Engineer: A lysine that normally carries a lipoyl group sits in a loop at our site on the lipoyl-binding domain of glycine cleavage system H protein from Salmonella arizonae.

The target sequence is TYTVGITEHAQELLGDMVFVDLPEVGATVSAGDDCAVAESVKAASDIYAPVSGEIVAVNDALSDSPELVNSEPYADGWIFKIK

The starting nanobody is QVQLQESGGGLVQPGGSLRLSCAASGFTSSVRVMSWVRQAPGEGREWVSSIVIRDGEPYYDDSVKGRFTIARDNVKNTLYLLMDSLKSDDTAVYYCTTFVRIEGTRSVEEVWGQGTQVTVSS

This is the structural model for those sequences.
């Protein structure tokens, strides 16, 4: 099971997060597919699947607290999980 | 279709003030942030300030903090940039921008106005 968030480089480019468009739990994706979109005060970026598989979880807290993606990228700032 | 039109630029002395306006139309629920970006002659585009539509929270580049104020009039759907204590290196074309969802996709595109010239010169 892979936990997906933004890379350290993307964190620097995006600045503070405003919105995250989350994938659907149960969706099947291929490596390299667009799975989510992150919008910040400066920019918008697609979030790609790192591997092929099924989305098994999404971080619903990001609907109200998208800033967690930047502020806690290794804790509460995860975006989705793939098995 | 989202359209943005800037106005309010002009020639001002160092230490002076200007208020820029951006009239906006055609907004959809996918618009979450409005921004000011500037471009000086021969340089790349530089982010200046943004405001988050949902809560009105302003954000500023460090170079303009304390001098510039971003504000939005929700009724008139107009974005403002109040610029105080202007310096010569604030000289640039100022653009109003936003991100809009491309219909039928997850992706967004960046929409720009035509720009308004600000010149700070003694």
């Amino acid at each position: 099971t892979y936990t997906v968030g933004i890379t350290e480089h993307a964190q620097e480019l995006l600045g503070d997060m405003v919105f995250v468009d989350l994938p659907e739990v149960g969706a099947t994706v291929s490596a390299g597919d667009d799975c989510a979109v992150a919008e910040s005060v400066k920019a918008a970026s697609d979030i790609y699947a790192p591997v092929s598989g099924e989305i098994v979880a999404v971080n619903d807290a990001l609907s109200d607290s998208p800033e967690l993606v930047n502020s806690e990228p290794y804790a509460d700032g995860w975006i989705f999980k793939i098995k | 279709q989202v359209q943005l039109q800037e106005s309010g630029g002009g020639l001002v002395q160092p230490g002076g003030s200007l208020r820029l306006s951006c009239a906006a139309s055609g907004f959809t629920s996918s618009v979450r942030v409005m921004s000011w970006v500037r471009q000086a002659p021969g340089e790349g585009r530089e982010w200046v300030s943004s405001i988050v539509i949902r809560d009105g929270e302003p954000y500023y580049d460090d170079s303009v903090k304390g001098r510039f104020t971003i504000a939005r009039d929700n009724v008139k759907n107009t974005l403002y940039l109040l610029m105080d204590s202007l310096k010569s290196d604030d000289t640039a074309v100022y653009y109003c921008t936003t991100f809009v969802r491309i219909e039928g996709t997850r992706s967004v595109e960046e929409v720009w106005g035509q720009g308004t010239q600000v010149t700070v010169s003694s």

Analyst: Every structure and binding effect here is a computed estimate, with no experiment behind it. Numbering runs sequentially along each chain, without an antibody scheme. That lysine is the target's Lys42, next to Val41, and the site also includes the acidic Asp21, Glu24, Asp34 and Glu39. Each mutant is built on the best design so far, which we call the reference, and compared with it.

Engineer: What does R32H/R106H do, in CDR1 and CDR3?

Analyst: Predicted binding is stronger, and this mutant becomes the reference. His32 stays against the target's Phe19 but gives up the salt bridge to Glu39. His106 trades a salt bridge with target Asp21 for a hydrogen bond, keeps Cys35, and meets Pro23 in place of Leu22, Ala36 and Val37. Binder Ser107 also reaches target Asp34. This pairing doesn't separate the two contributions.

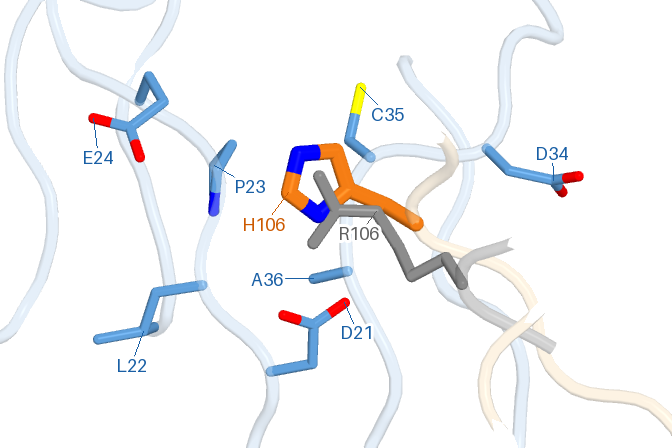
R106H is shown with the old side chain gray, the new one orange, and target residues including Asp21, Pro23 and Cys35 blue. These views use one predicted model apiece and draw its polar contacts as dashes; the discussion ignores those that don't recur across predictions.

Engineer: What about H32K/V33R, both in CDR1?

Analyst: Computed binding holds level, so the reference stays. Lys32 still touches target Phe19. Arg33 exchanges nonpolar contact with the target's Val18 and Val41 for a salt bridge to Glu39 and hydrogen bonds to the Ser40 and Lys42 backbone. The polar gains may merely offset the lost packing.

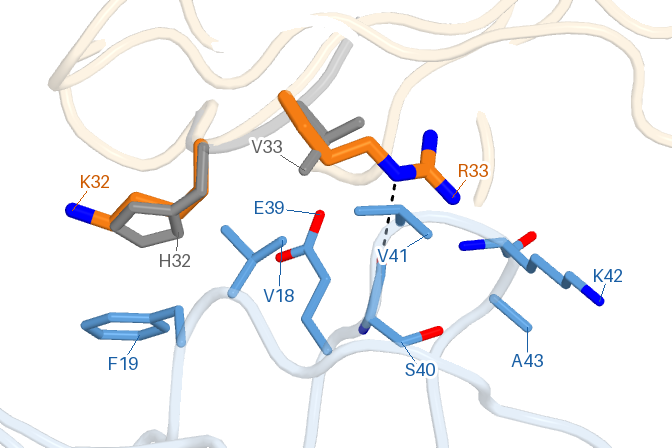
V33R and H32K appear with target Val18, Phe19, Glu39, Ser40 and Lys42.

Engineer: And F99N, in CDR3?

Analyst: It is predicted to be harmless, but brings no gain and isn't kept. Phe99 rests against the target's Ala43 and Ala44, while the smaller asparagine reaches only Ala44. Binder Arg101 also loses its salt bridge to target Asp21, though they still touch.

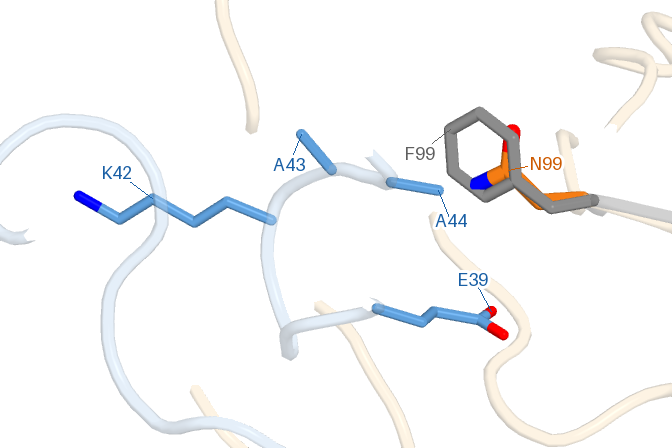
F99N is drawn beside target Ala43 and Ala44.

Engineer: How does V33N fare?

Analyst: Predicted affinity is about the same, and Val33 stays. Asparagine, similar in size, preserves contact with the target's Val18 and Val41 and adds a hydrogen bond to the Val41 backbone. That bond may only repay the cost of taking an amide out of water.

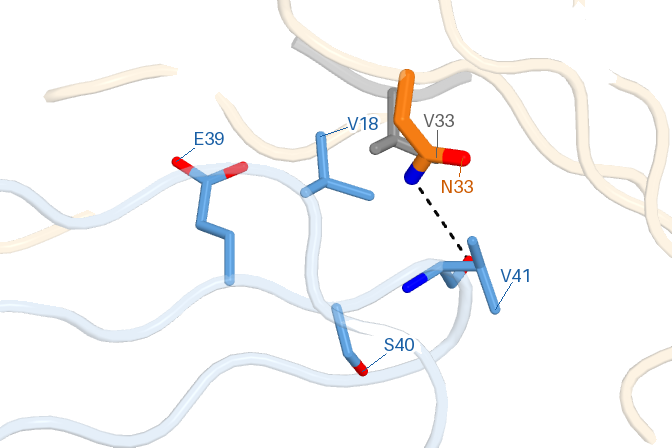
V33N is shown with target Val18 and Val41.

Engineer: What happens with V52I, in CDR2?

Analyst: Computed binding hardly moves, so the edit is dropped. Either side chain leans on target Val18, and the extra carbon finds no new partner.

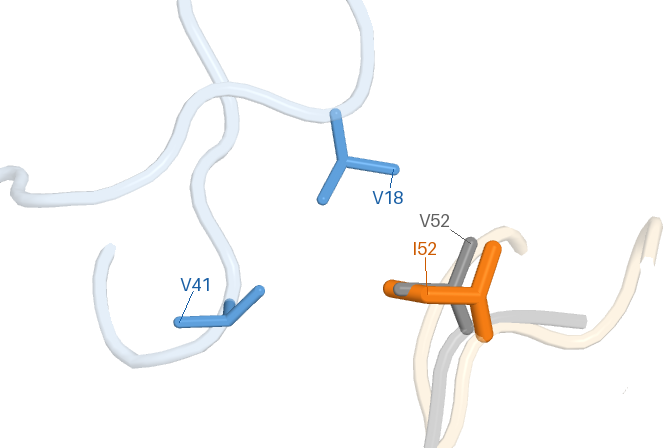
V52I appears alongside target Val18 and Val41.

Engineer: What about T105R, in CDR3?

Analyst: This edit is predicted to strengthen binding, and it joins the reference. Threonine only grazes target Asp21, whereas arginine forms a salt bridge with target Asp34. Binder His106 also settles against Asp21. A long, positive side chain plausibly suits this acidic patch.

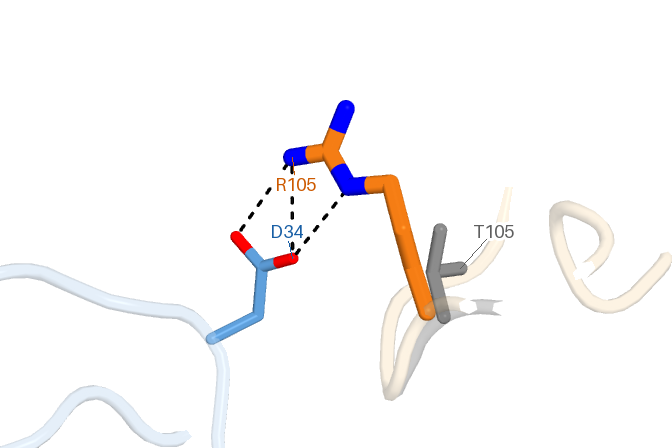
T105R is drawn with target Asp34.

Engineer: And H106R, restoring the original residue?

Analyst: Predicted affinity is lower, so His106 stays. In the current reference, histidine hydrogen-bonds to the target's Asp21 and Glu24. Arginine spreads over more surface, forms a salt bridge with Asp21 and bonds to the Leu22 backbone, but misses Glu24. Engaging both acids may matter more than broad contact.

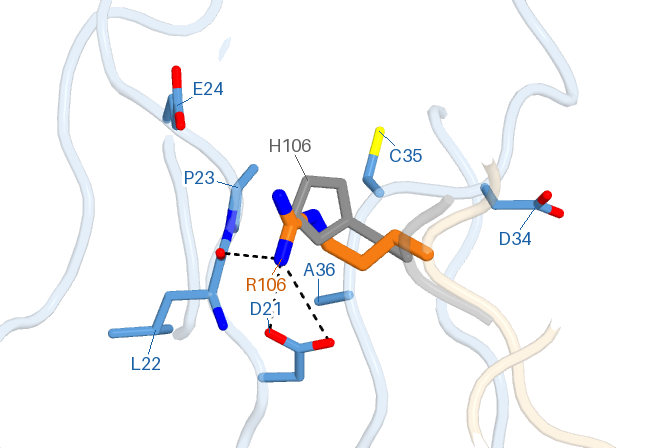
H106R is shown among target Asp21, Leu22, Glu24 and Cys35.

Engineer: What does S35Y do, in CDR1?

Analyst: Computed binding goes up, and Tyr35 is carried forward. Serine scarcely reaches target Val41. Tyrosine lies along Val41, Lys42 and Ala43 and hydrogen-bonds to the Ser40 backbone, probably filling space beside the lysine loop. Binder His32 gains a hydrogen bond to target Glu39, and framework Trp47 gains one to the Val41 backbone. In exchange, the binder's Val33 and Ser50 lose packing against Val41, and its Tyr59 leaves target Asp16.

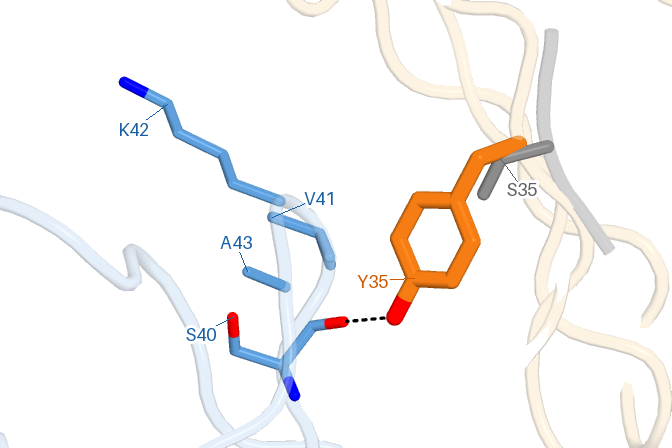
S35Y appears with target Ser40, Val41, Lys42 and Ala43.

Engineer: How about Y59T/R101K, in CDR2 and CDR3?

Analyst: Predicted binding is essentially unchanged, and neither edit is kept. Threonine touches target Val41 as tyrosine does, and lysine preserves arginine's salt bridge to target Asp21, so both seem to do the same jobs.

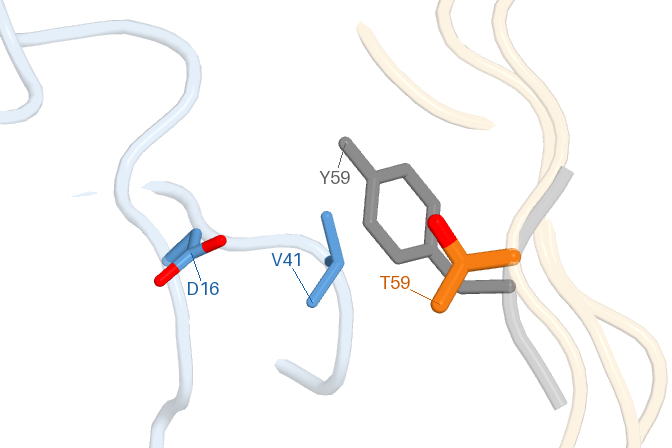
Y59T is drawn near target Asp16 and Val41.

Engineer: And Y59W/R105K?

Analyst: Together they are predicted to be harmless, leaving the reference as it is. Trp59 adds target Asp16 to its Val41 contact. Lys105 loses the bridge to target Asp34 and only brushes Asp21, while binder Ser107 gains a hydrogen bond to Asp34. Gains and losses may cancel.

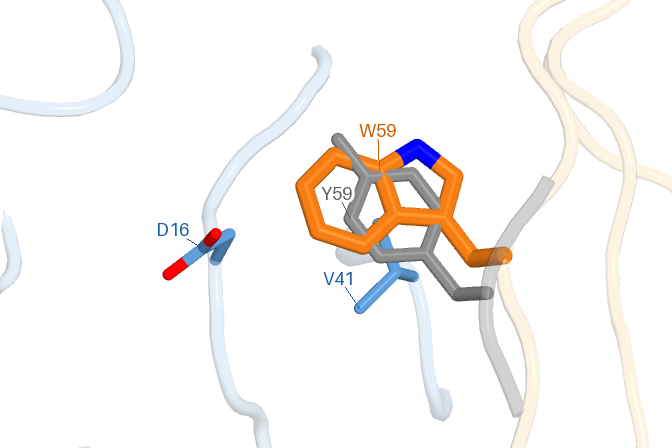
Y59W is shown beside target Asp16 and Val41.

Engineer: What comes of S50F, in CDR2?

Analyst: Predicted binding is far weaker, and the edit is rejected. Ser50 hydrogen-bonds to the backbone of target Val41. The mutant can't be placed reliably on the target, so its contacts are unknown. A bulky ring may simply not fit where the small hydroxyl sits.

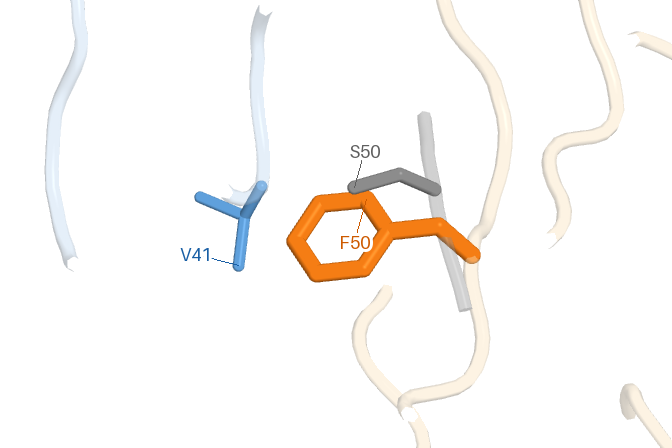
S50F appears with target Val41.

Engineer: What about Y35M?

Analyst: Predicted affinity is similar, and Tyr35 stays. Methionine retains only target Lys42 and loses the Ser40 hydrogen bond. However, the binder's Val33 and Ser50 regain packing against target Val41, and its Tyr59 returns to target Asp16, which may compensate.

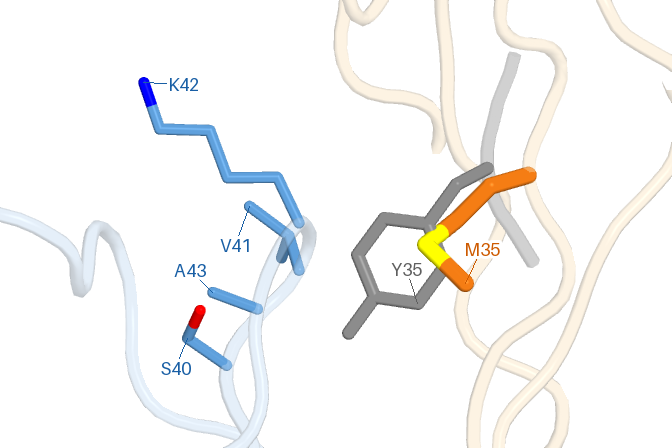
Y35M is drawn with the target stretch from Ser40 to Ala43.

Engineer: How does F99M turn out?

Analyst: It is predicted to be harmful, so Phe99 remains. Methionine keeps target Ala44 and loses Ala43. Asparagine loses the same contact without a penalty, so the contacts don't explain this result.

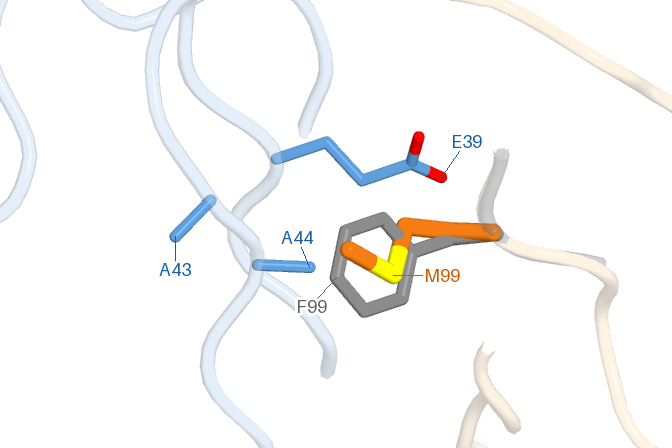
F99M is shown near target Glu39, Ala43 and Ala44.

Engineer: And H32R, returning to the starting residue?

Analyst: Computed binding is about level, and His32 stays. Arginine keeps target Phe19 but loses histidine's hydrogen bond to Glu39. The binder's Tyr35 bonds to that glutamate instead, and its Val33 touches it, perhaps covering the loss.

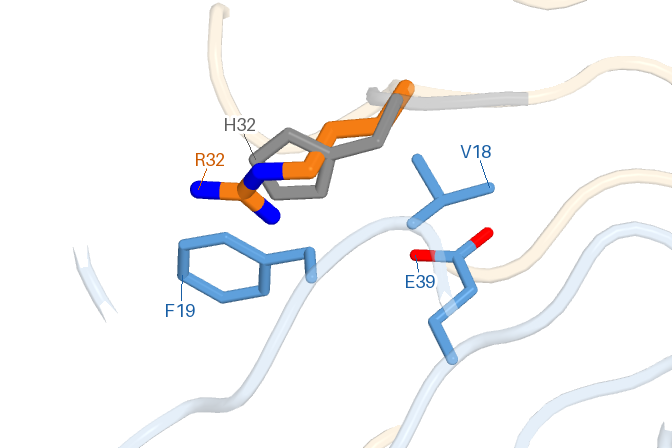
H32R appears beside target Val18, Phe19 and Glu39.

Engineer: What does a nonpolar residue do there, with H32M?

Analyst: Predicted binding changes little, and the reference stands. Methionine also rests on target Phe19, with binder Tyr35 taking over the bond to target Glu39. Binder Arg101 swaps its salt bridge with target Asp21 for contact with Phe19. Position 32 apparently needs no charge.

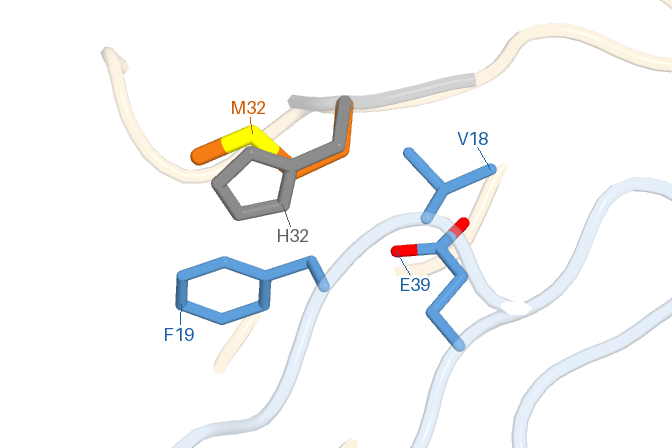
H32M is drawn with target Val18, Phe19 and Glu39.

Engineer: What about H106R now that Tyr35 is present?

Analyst: Computed binding goes down slightly, so histidine is retained. Arginine again makes a salt bridge to target Asp21 and bonds to the Leu22 backbone while missing Glu24. Binder Val33 also loses touch with target Val18.

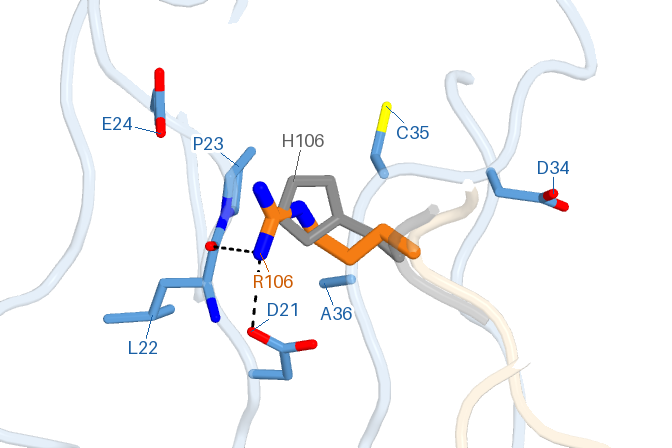
H106R is shown with target Asp21, Leu22, Pro23 and Glu24.

Engineer: And H106L?

Analyst: Leucine is predicted to weaken binding and isn't adopted. It lies against the target's Asp21, Leu22, Pro23 and Cys35, but its side chain can't hydrogen-bond to Asp21 or Glu24. Binder Ser107 also leaves target Asp34. As with arginine, packing seems a poor substitute for histidine's bonds.

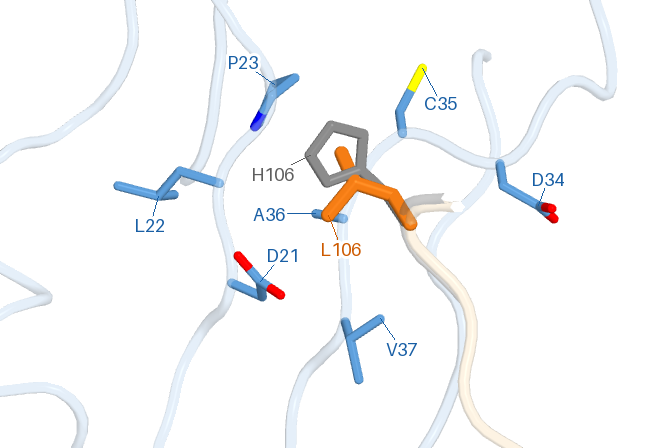
H106L appears among target Asp21, Leu22, Pro23 and Cys35.

Engineer: How does H32K do by itself?

Analyst: It makes little difference to predicted affinity, and His32 remains. Lysine holds target Phe19 and lets go of Glu39, which the binder's Val33, Tyr35 and Phe99 pick up. Contact with Phe19 is common to every residue tried here.

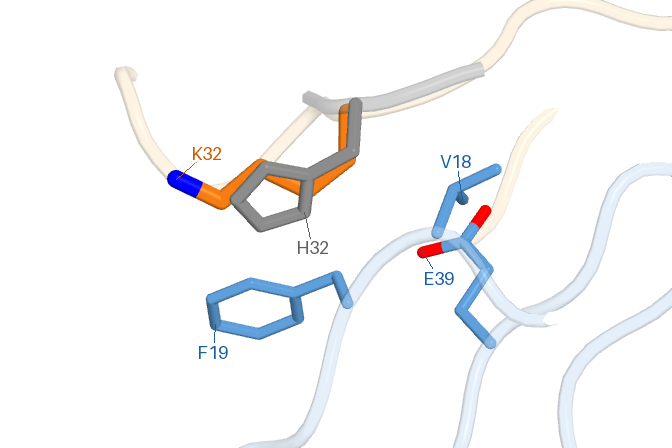
H32K is drawn near target Val18, Phe19 and Glu39.

Engineer: What about F99D?

Analyst: It is predicted to be harmless, though it doesn't displace the reference. Aspartate keeps target Ala44 but not Ala43, and binder Arg101 loses its bridge to target Asp21. The contacts leave it unclear why an acid is tolerated here when methionine isn't.

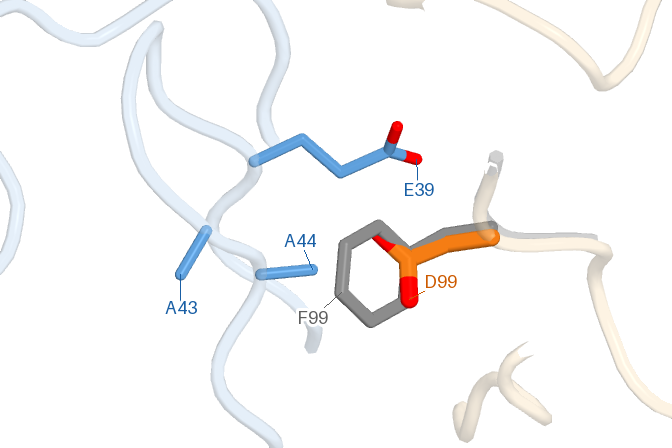
F99D is shown beside target Glu39, Ala43 and Ala44.

Engineer: Which design comes out best overall?

Analyst: The one carrying R32H/S35Y/T105R/R106H. Its predicted binding is far stronger than the starting design's, with moderate confidence in the modelled interface.

Its sequence is QVQLQESGGGLVQPGGSLRLSCAASGFTSSVHVMYWVRQAPGEGREWVSSIVIRDGEPYYDDSVKGRFTIARDNVKNTLYLLMDSLKSDDTAVYYCTTFVRIEGRHSVEEVWGQGTQVTVSS

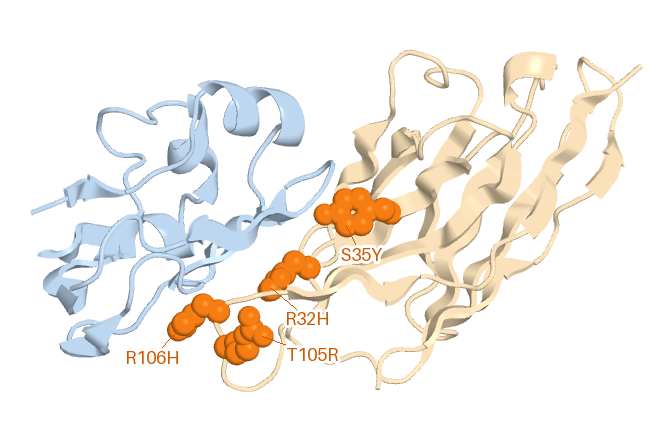
The whole final complex shows the target in pale blue and the binder in pale orange, with side chains that differ from the start as orange spheres.

Engineer: So what does this target want from a binder?

Analyst: At the target's lysine loop, the predictions favor a large side chain at binder position 35, either tyrosine or the comparable methionine, with binder Trp47 and a small Ser50 bonding to the Val41 backbone. At the acidic patch, they favor binder His106 bonding to Asp21 and Glu24, and binder Arg105 reaching Asp34.

Binder position 32 accepts varied side chains that touch target Phe19, and positions 33, 52, 59 and 101 tolerate the edits tried, some only tested in pairs. The predictions argue against phenylalanine at 50, arginine or leucine at 106, and methionine at 99, although asparagine and aspartate match phenylalanine there.